# Fitting a minibinder to a greasy patch with charged borders

The site on this target, an HTH crp-type domain-containing protein from Pseudomonadota, posed a mixed chemical problem. Phenylalanines and leucines lay exposed along one helix, with arginines, glutamates and a short loop around them. A binder had to cover the nonpolar patch while accommodating its polar neighbours.

The target sequence was: MAAGDRVATVPERMADHWRAGIFPLLNLFLTMHRSLTEHEEMGPSVLLIYCTVCVGNIQKLMRERNVPDAFVATAVLPREWVVPMSRSAIAAATGLPRETVRRHVGHLIDQGLLIEDPRGGVTIVPGAIQDRGYEPLLEKLLTEFARTGEALLRAGVIEVKPGG

The starting minibinder, 79 residues long, was: GLKPGRFKYYDIDELKEYLGFAKSMRALARILKPEMVAFMKEEGNSEEDIKEDSDRVDEDDKGFSALIEDLEEAIKQKQ

In silico complex, binder last:
Amino acid sequence: MAAGDRVATVPERMADHWRAGIFPLLNLFLTMHRSLTEHEEMGPSVLLIYCTVCVGNIQKLMRERNVPDAFVATAVLPREWVVPMSRSAIAAATGLPRETVRRHVGHLIDQGLLIEDPRGGVTIVPGAIQDRGYEPLLEKLLTEFARTGEALLRAGVIEVKPGG
Amino acid sequence: GLKPGRFKYYDIDELKEYLGFAKSMRALARILKPEMVAFMKEEGNSEEDIKEDSDRVDEDDKGFSALIEDLEEAIKQKQ
């Protein structure tokens, strides 16, 4: 796929072939949910909290534009690049009750999946990406996403458009 | 089988919520598989592609089934 190419939907095809779109997407949905929940043996609320902390910790880094080189080249991010997320912020972002968030965050700390940060709030444990098998998990998820894209392309419900 | 301590941080209400989720996901897999396979055949997909996608749904079904059994046992132990 050349630079400038884009992937677009084919609306007229979807109107007559909606199952060609929804079935690959549902297959992906099932596999992603199973893979994520099994990796750390997390229920859906716990998984949502954990993922929310992951995103919240790196949100500032993602906005600052010079991240791509450092992000790619550095296996473990410096602590000053990681912004802790408060339990109140987690509850707001997830929509979960505050007591539920407090309880699950406490359990995640006891399990060694989150840590309390001296600046207040929690972060993912440094090095978790490497130590807990998240790199192979990401590869699996990207593979399943790519296979889903291939199924959608074969069905003609999405297409690659040259040069935008 | 249920590993010791797997759900030690979950109260009974959280276990029941998780169980409901797991049952819903397995039900979705079981609805999806026959419809997806029938549609893929109608569209002329290869037997290899159909088997690959069908096997993925089967692995998901097996995973959720094992999870359901563990959650039911954990709930029984807390009651």
């Amino acid at each position: 796929m050349a630079a400038g190419d884009r992937v677009a939907t084919v609306p007229e095809r979807m109107a007559d072939h909606w199952r060609a779109g929804i079935f690959p997407l549902l297959n992906l949905f099932l596999t992603m949910h199973r893979s994520l929940t099994e990796h750390e043996e997390m229920g859906p609320s716990v998984l949502l909290i954990y993922c929310t902390v992951c995103v919240g910790n790196i949100q500032k880094l993602m906005r600052e534009r010079n991240v791509p080189d450092a992000f790619v080249a550095t296996a473990v991010l410096p602590r000053e690049w990681v912004v802790p997320m408060s339990r109140s912020a987690i509850a707001a972002a997830t929509g979960l009750p505050r007591e539920t968030v407090r309880r699950h965050v406490g359990h995640l700390i006891d399990q060694g999946l989150l840590i309390e940060d001296p600046r207040g709030g929690v972060t993912i444990v440094p090095g978790a990406i490497q130590d807990r098998g998240y790199e192979p998990l990401l590869e699996k998820l990207l593979t399943e996403f790519a296979r889903t894209g291939e199924a959608l392309l074969r069905a003609g419900v999405i297409e690659v458009k040259p040069g935008g | 089988g249920l590993k010791p301590g797997r759900f030690k941080y979950y109260d009974i209400d959280e276990l029941k919520e998780y169980l409901g989720f797991a049952k819903s996901m397995r039900a979705l897999a079981r609805i999806l598989k026959p419809e997806m396979v029938a549609f893929m055949k109608e569209e002329g997909n290869s037997e290899e592609d159909i088997k690959e996608d069908s096997d993925r749904v089967d692995e998901d079904d097996k995973g959720f089934s094992a999870l359901i059994e563990d959650l039911e046992e954990a709930i029984k132990q807390k009651q």

Every structure here was computed, and every effect came from comparing predicted interfaces rather than from measurement.

The binder's first helix laid Met25, Leu28, Leu32, Met36 and Phe39 over the patch formed by target Phe23, Leu26, Phe29 and Leu30. Its second helix presented mostly charged side chains. Each round began from the working design, meaning the best one so far.

## The flanks of the nonpolar patch

In round 1, introducing Phe64Trp into the binder decreased its predicted affinity. Phe64, on the second helix, had rested against target Arg34. The variant could not be placed reliably, so it was unclear whether the larger ring crowded that arginine. Phe64 stayed.

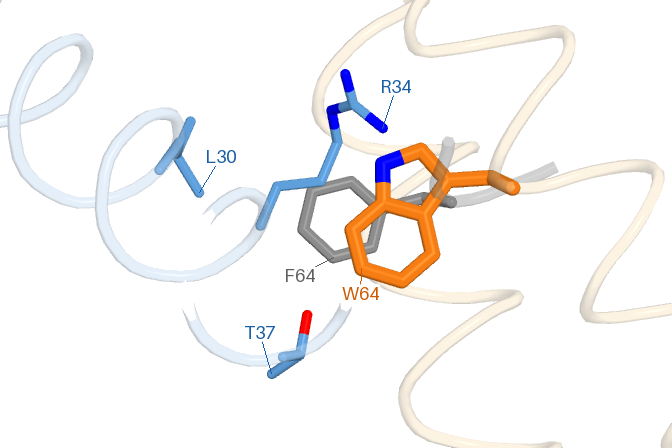
Phe64Trp is shown near target Leu30, Arg34 and Thr37, with the old side chain gray, the new one orange and target residues blue. Dashes in these pictures mark polar contacts in a single prediction; the text follows the consensus of the predictions, so the two can differ.

In round 2, Glu17Gly rendered the binder less sticky in the prediction and was dropped. Glu17, on the first helix, had only grazed target Ser45, and the variant's position was uncertain. The contacts explained little, though glycine's flexibility may have weakened the helix.

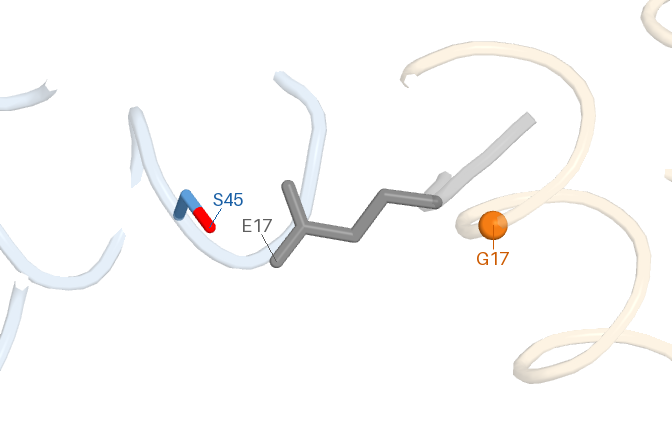
Glu17Gly is shown beside target Ser45.

Phe64Ala, in round 3, compromised the computed affinity and was also discarded. No dependable binding geometry emerged, but a lone methyl group presumably could not replace the ring lying against target Arg34.

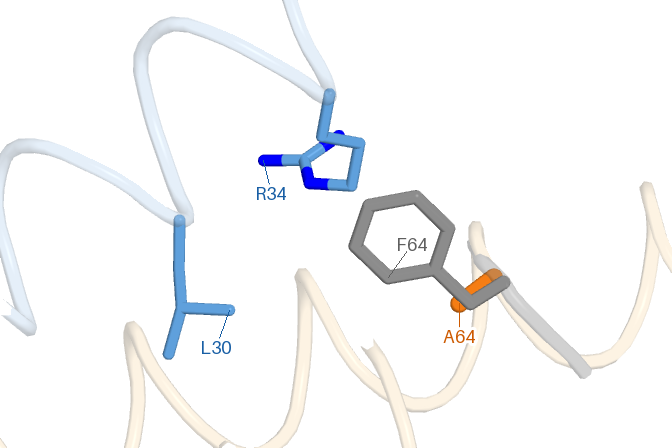
Phe64Ala is overlaid on the earlier design's pose, near target Leu30 and Arg34.

Introducing Glu14Asp in round 4 increased the predicted affinity. On the first helix, Glu14 had formed a salt bridge with target Arg103 and leaned on target His104. Aspartate kept the bridge and gave up the histidine contact. With one fewer rotatable bond, it may have held the charge pair at a lower cost in flexibility. Asp14 entered the working design.

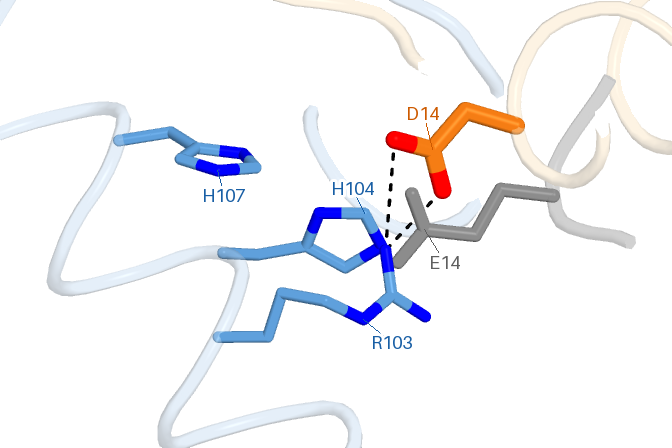
Glu14Asp is shown with target Arg103, His104 and His107.

## Along the first helix

In round 5, Met36Leu made the modelled binder less sticky. Met36 had nestled against target Phe23, whereas leucine only brushed Phe23 and nearby Asn27. Both side chains are nonpolar, so methionine's longer, unbranched reach probably mattered. Met36 was retained.

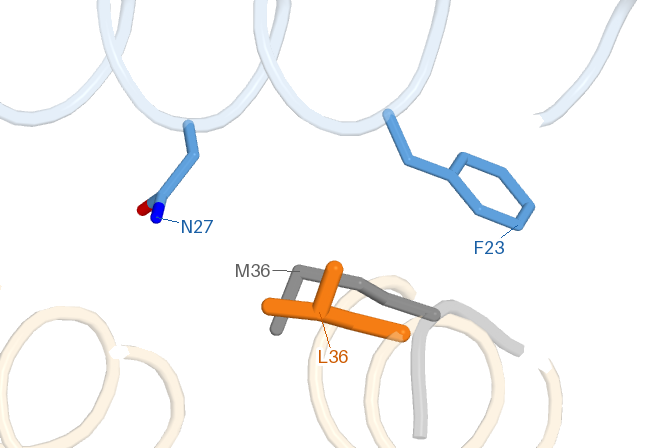
Met36Leu is shown with target Phe23 and Asn27.

Tyr18Phe gave an improved computed affinity in round 6. The tyrosine had hydrogen-bonded to the backbone of target Met42 and lain across Met42, Gly43 and Pro44. Phenylalanine lost the bond but kept that packing and extended it to target Thr37 and Glu41, while binder Glu17 gained contact with target Pro44. The broader fit apparently outweighed the hydroxyl, and Phe18 was carried forward.

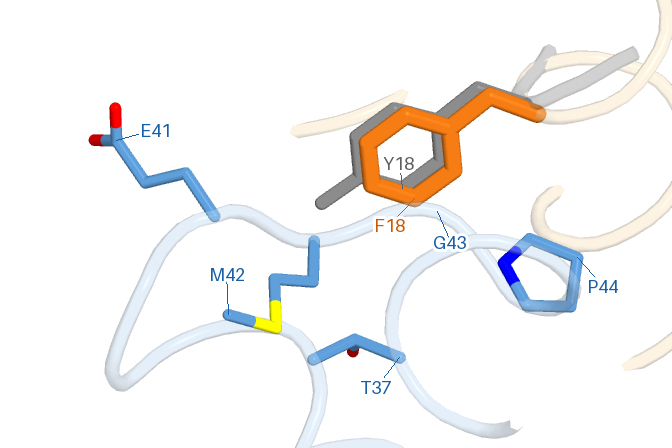
Tyr18Phe is shown against target Thr37 and Glu41 through Pro44.

## The second helix and the target's arginines

Introducing Glu59Lys in round 7 left the predicted affinity about unchanged. Either side chain merely skimmed target Arg34, which suggested why reversing the charge mattered so little. Binder Phe64 picked up contact with target His33 without evident benefit, and Glu59 stayed.

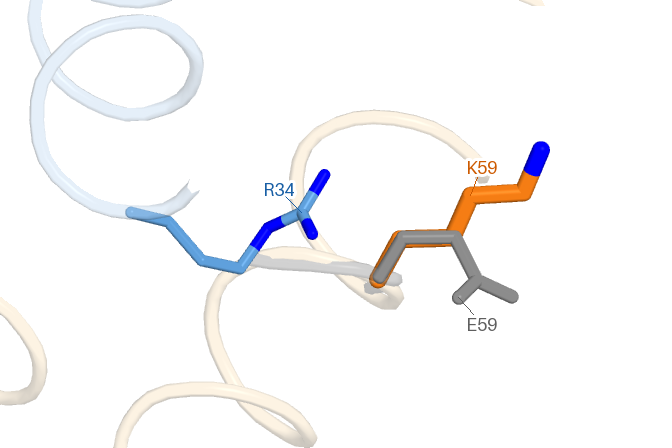
Glu59Lys is shown near target Arg34.

In round 8, Arg56Met rendered the binder far less sticky in the prediction. Arg56 had touched target Asn27, hydrogen-bonded to target Thr31 and Thr148, and formed a salt bridge with target Glu144. Methionine only lay against target Arg147. Losing the polar network was a plausible cost in this sequence, and the working design was unchanged.

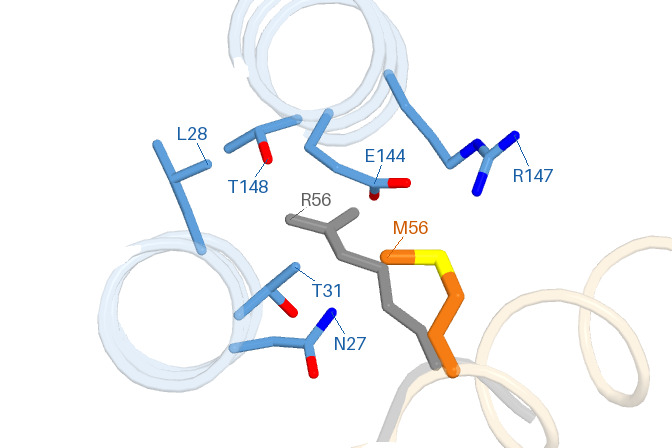
Arg56Met is shown among target Asn27, Thr31, Glu144, Arg147 and Thr148.

Phe64Leu, in round 9, severely compromised the computed affinity and was rejected. The variant had no trustworthy placement to compare with the ring's contact on target Arg34. Since tryptophan, alanine and leucine all fell short, the position seemed to favor a flat ring of phenylalanine's size.

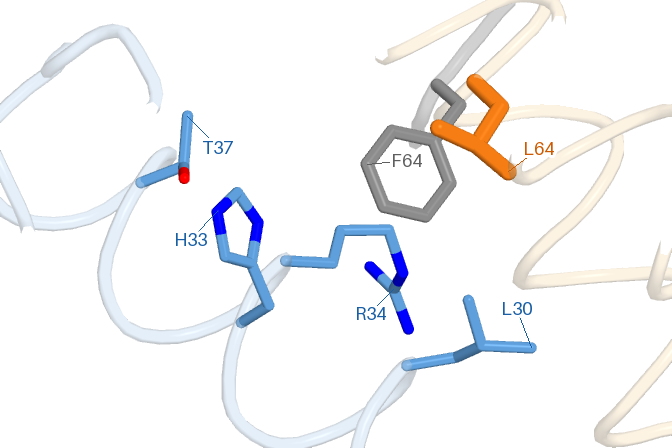
Phe64Leu is shown with target Leu30, His33, Arg34 and Thr37.

Introducing Asp53Lys in round 10 sharply decreased the predicted affinity. In the working design, the backbone of Asp53 hydrogen-bonded to target Asn27, a bond that lysine could in principle also make. The variant's geometry was too uncertain to settle the cause, though a positive charge may have been repelled by the target's nearby arginines. Asp53 remained.

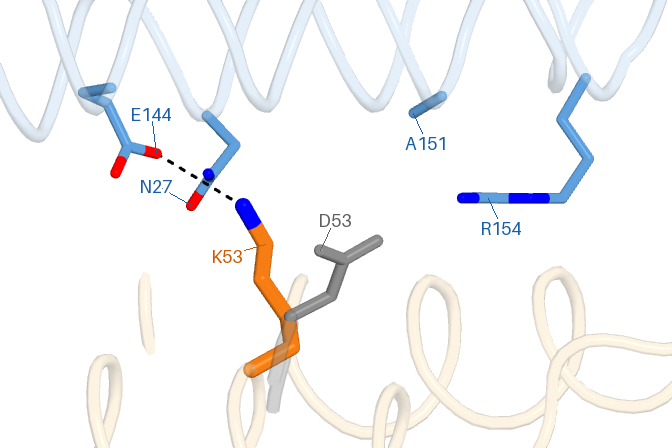
Asp53Lys is shown with target Asn27, Glu144, Ala151 and Arg154.

## Around target Asn27 and Thr31

Round 11 combined Asp11Asn, Arg56Met and Asp58Ser, which together made the modelled binder stickier. In a binder loop, Asn11 lost the salt bridge that Asp11 had made with target Arg103. On the second helix, position 58 had no lasting target contact before or after. Met56 again gave up arginine's polar network, but this time settled against target Asn27 and Thr31.

All three mutations joined the working design, and none could be credited alone. Because Arg56Met by itself had been very costly, its effect apparently depended on the surrounding sequence.

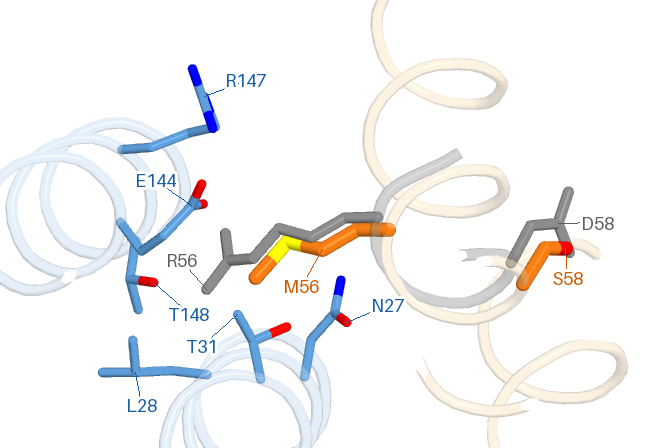
Arg56Met and Asp58Ser are shown with target Asn27, Thr31, Glu144 and Arg147.

Asp60Gln, in round 12, gave a badly compromised computed affinity. On the second helix, Asp60 had hydrogen-bonded to both the side chain and backbone of target Thr31 and paired with target Arg34. Neutral glutamine bonded to target Asn27 and Thr31 but lost the backbone bond and the salt bridge. Binder Phe18, Met25 and Leu28 also shed contacts, although binder Tyr10 gained packing on target Gly43. An amide seemed a poor substitute for the acid, and Asp60 was kept.

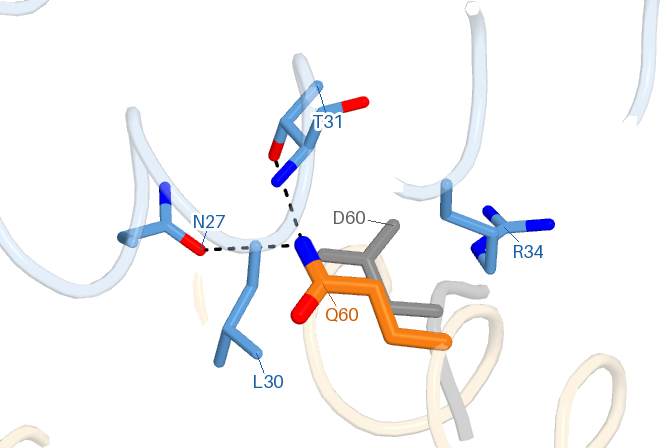
Asp60Gln is shown with target Asn27, Leu30, Thr31 and Arg34.

Introducing Met56Gln in round 13 left the predicted affinity essentially unchanged. Where methionine had simply packed, glutamine hydrogen-bonded to target Asn27, Thr31, Glu144 and Arg147, while binder Asp53 lost its backbone bond to Asn27. Polar groups must shed water to pair up, which may have cancelled the gain. Met56 stayed.

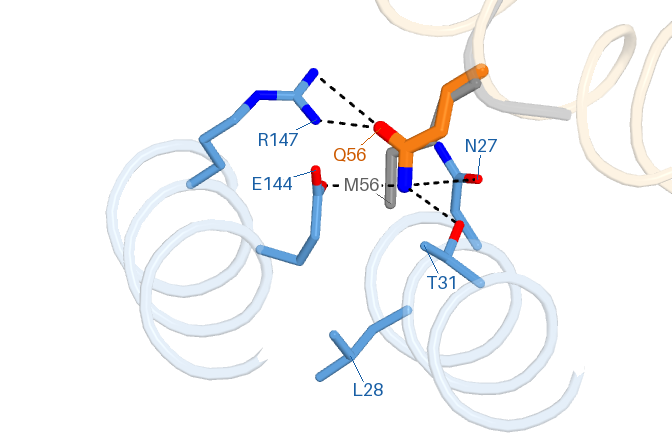
Met56Gln is shown with target Asn27, Thr31, Glu144 and Arg147.

## Charged partners at target Glu41 and Arg34

In round 14, Phe18Arg rendered the binder stickier in the prediction. The ring's broad packing gave way to a salt bridge with target Glu41 and contact with target Gly43. Binder Tyr10 shifted its packing from target Val46 to Glu41, while binder Glu17 and Phe21 lost touch with target Pro44 and His33, respectively. Pairing with the loop's acid apparently repaid those losses, and Arg18 was adopted.

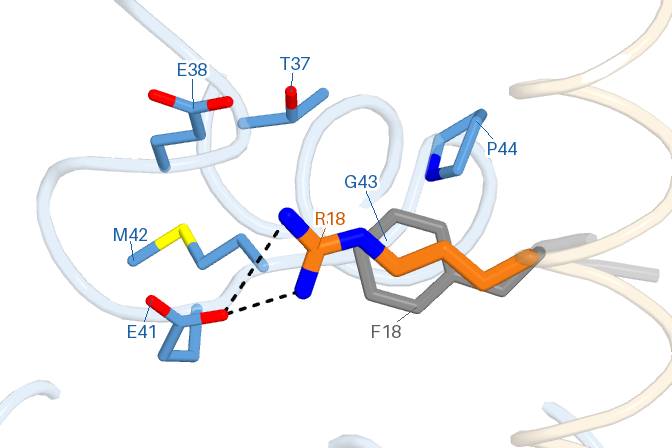
Phe18Arg is shown with target Thr37, Glu38 and Glu41 through Pro44.

Asp60Glu, in round 15, greatly compromised the computed affinity and was discarded. Glutamate kept the salt bridge with target Arg34 and the bond to the side chain of target Thr31, but missed that threonine's backbone. Binder Asp53 also lost its bond to target Asn27. Glutamate and glutamine are both a methylene longer than aspartate and both lost the Thr31 backbone bond, suggesting that length mattered even with the charge preserved.

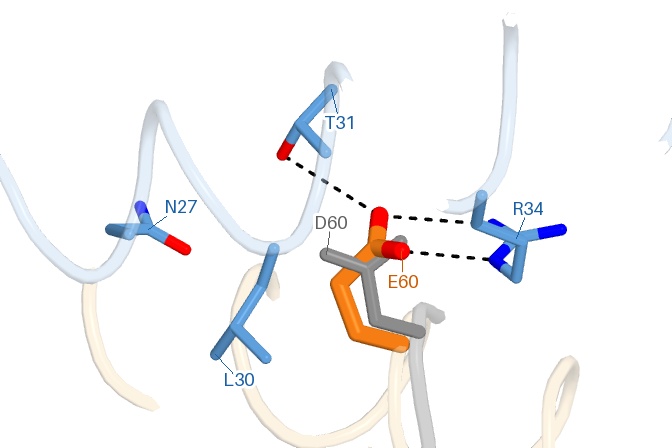
Asp60Glu is shown with target Asn27, Leu30, Thr31 and Arg34.

## The whole interface

The best design came from round 14 and carried Asp11Asn, Glu14Asp, Tyr18Arg, Arg56Met and Asp58Ser. It was predicted to bind far better than the start, with a confidently modelled interface.

Its sequence was: GLKPGRFKYYNIDDLKERLGFAKSMRALARILKPEMVAFMKEEGNSEEDIKEDSDMVSEDDKGFSALIEDLEEAIKQKQ

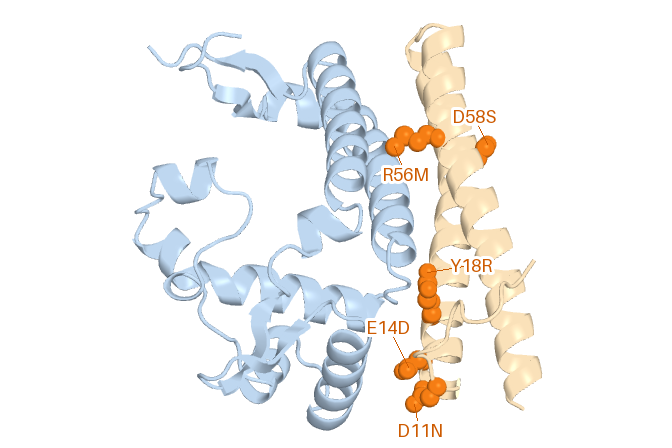
The final complex is shown with the target pale blue, the binder pale orange and the side chains that differ from the start as orange spheres.

The predictions favored a nonpolar centre with closely fitted polar borders. Binder Met25, Leu28, Leu32 and Phe39 covered the greasy patch throughout, though they were never varied. Binder position 36 preferred methionine to leucine against target Phe23, and position 64 preferred phenylalanine against target Arg34.

At the borders, the predictions favored short acids at binder position 14, facing target Arg103, and especially at 60, facing target Thr31 and Arg34. Arginine did best at binder position 18, opposite target Glu41. Binder position 56 accepted methionine or glutamine alongside Asn11 and Ser58. The binder changes to avoid were glycine at 17, lysine at 53, Arg56Met on its own, a longer side chain at 60, and a larger or nonaromatic one at 64.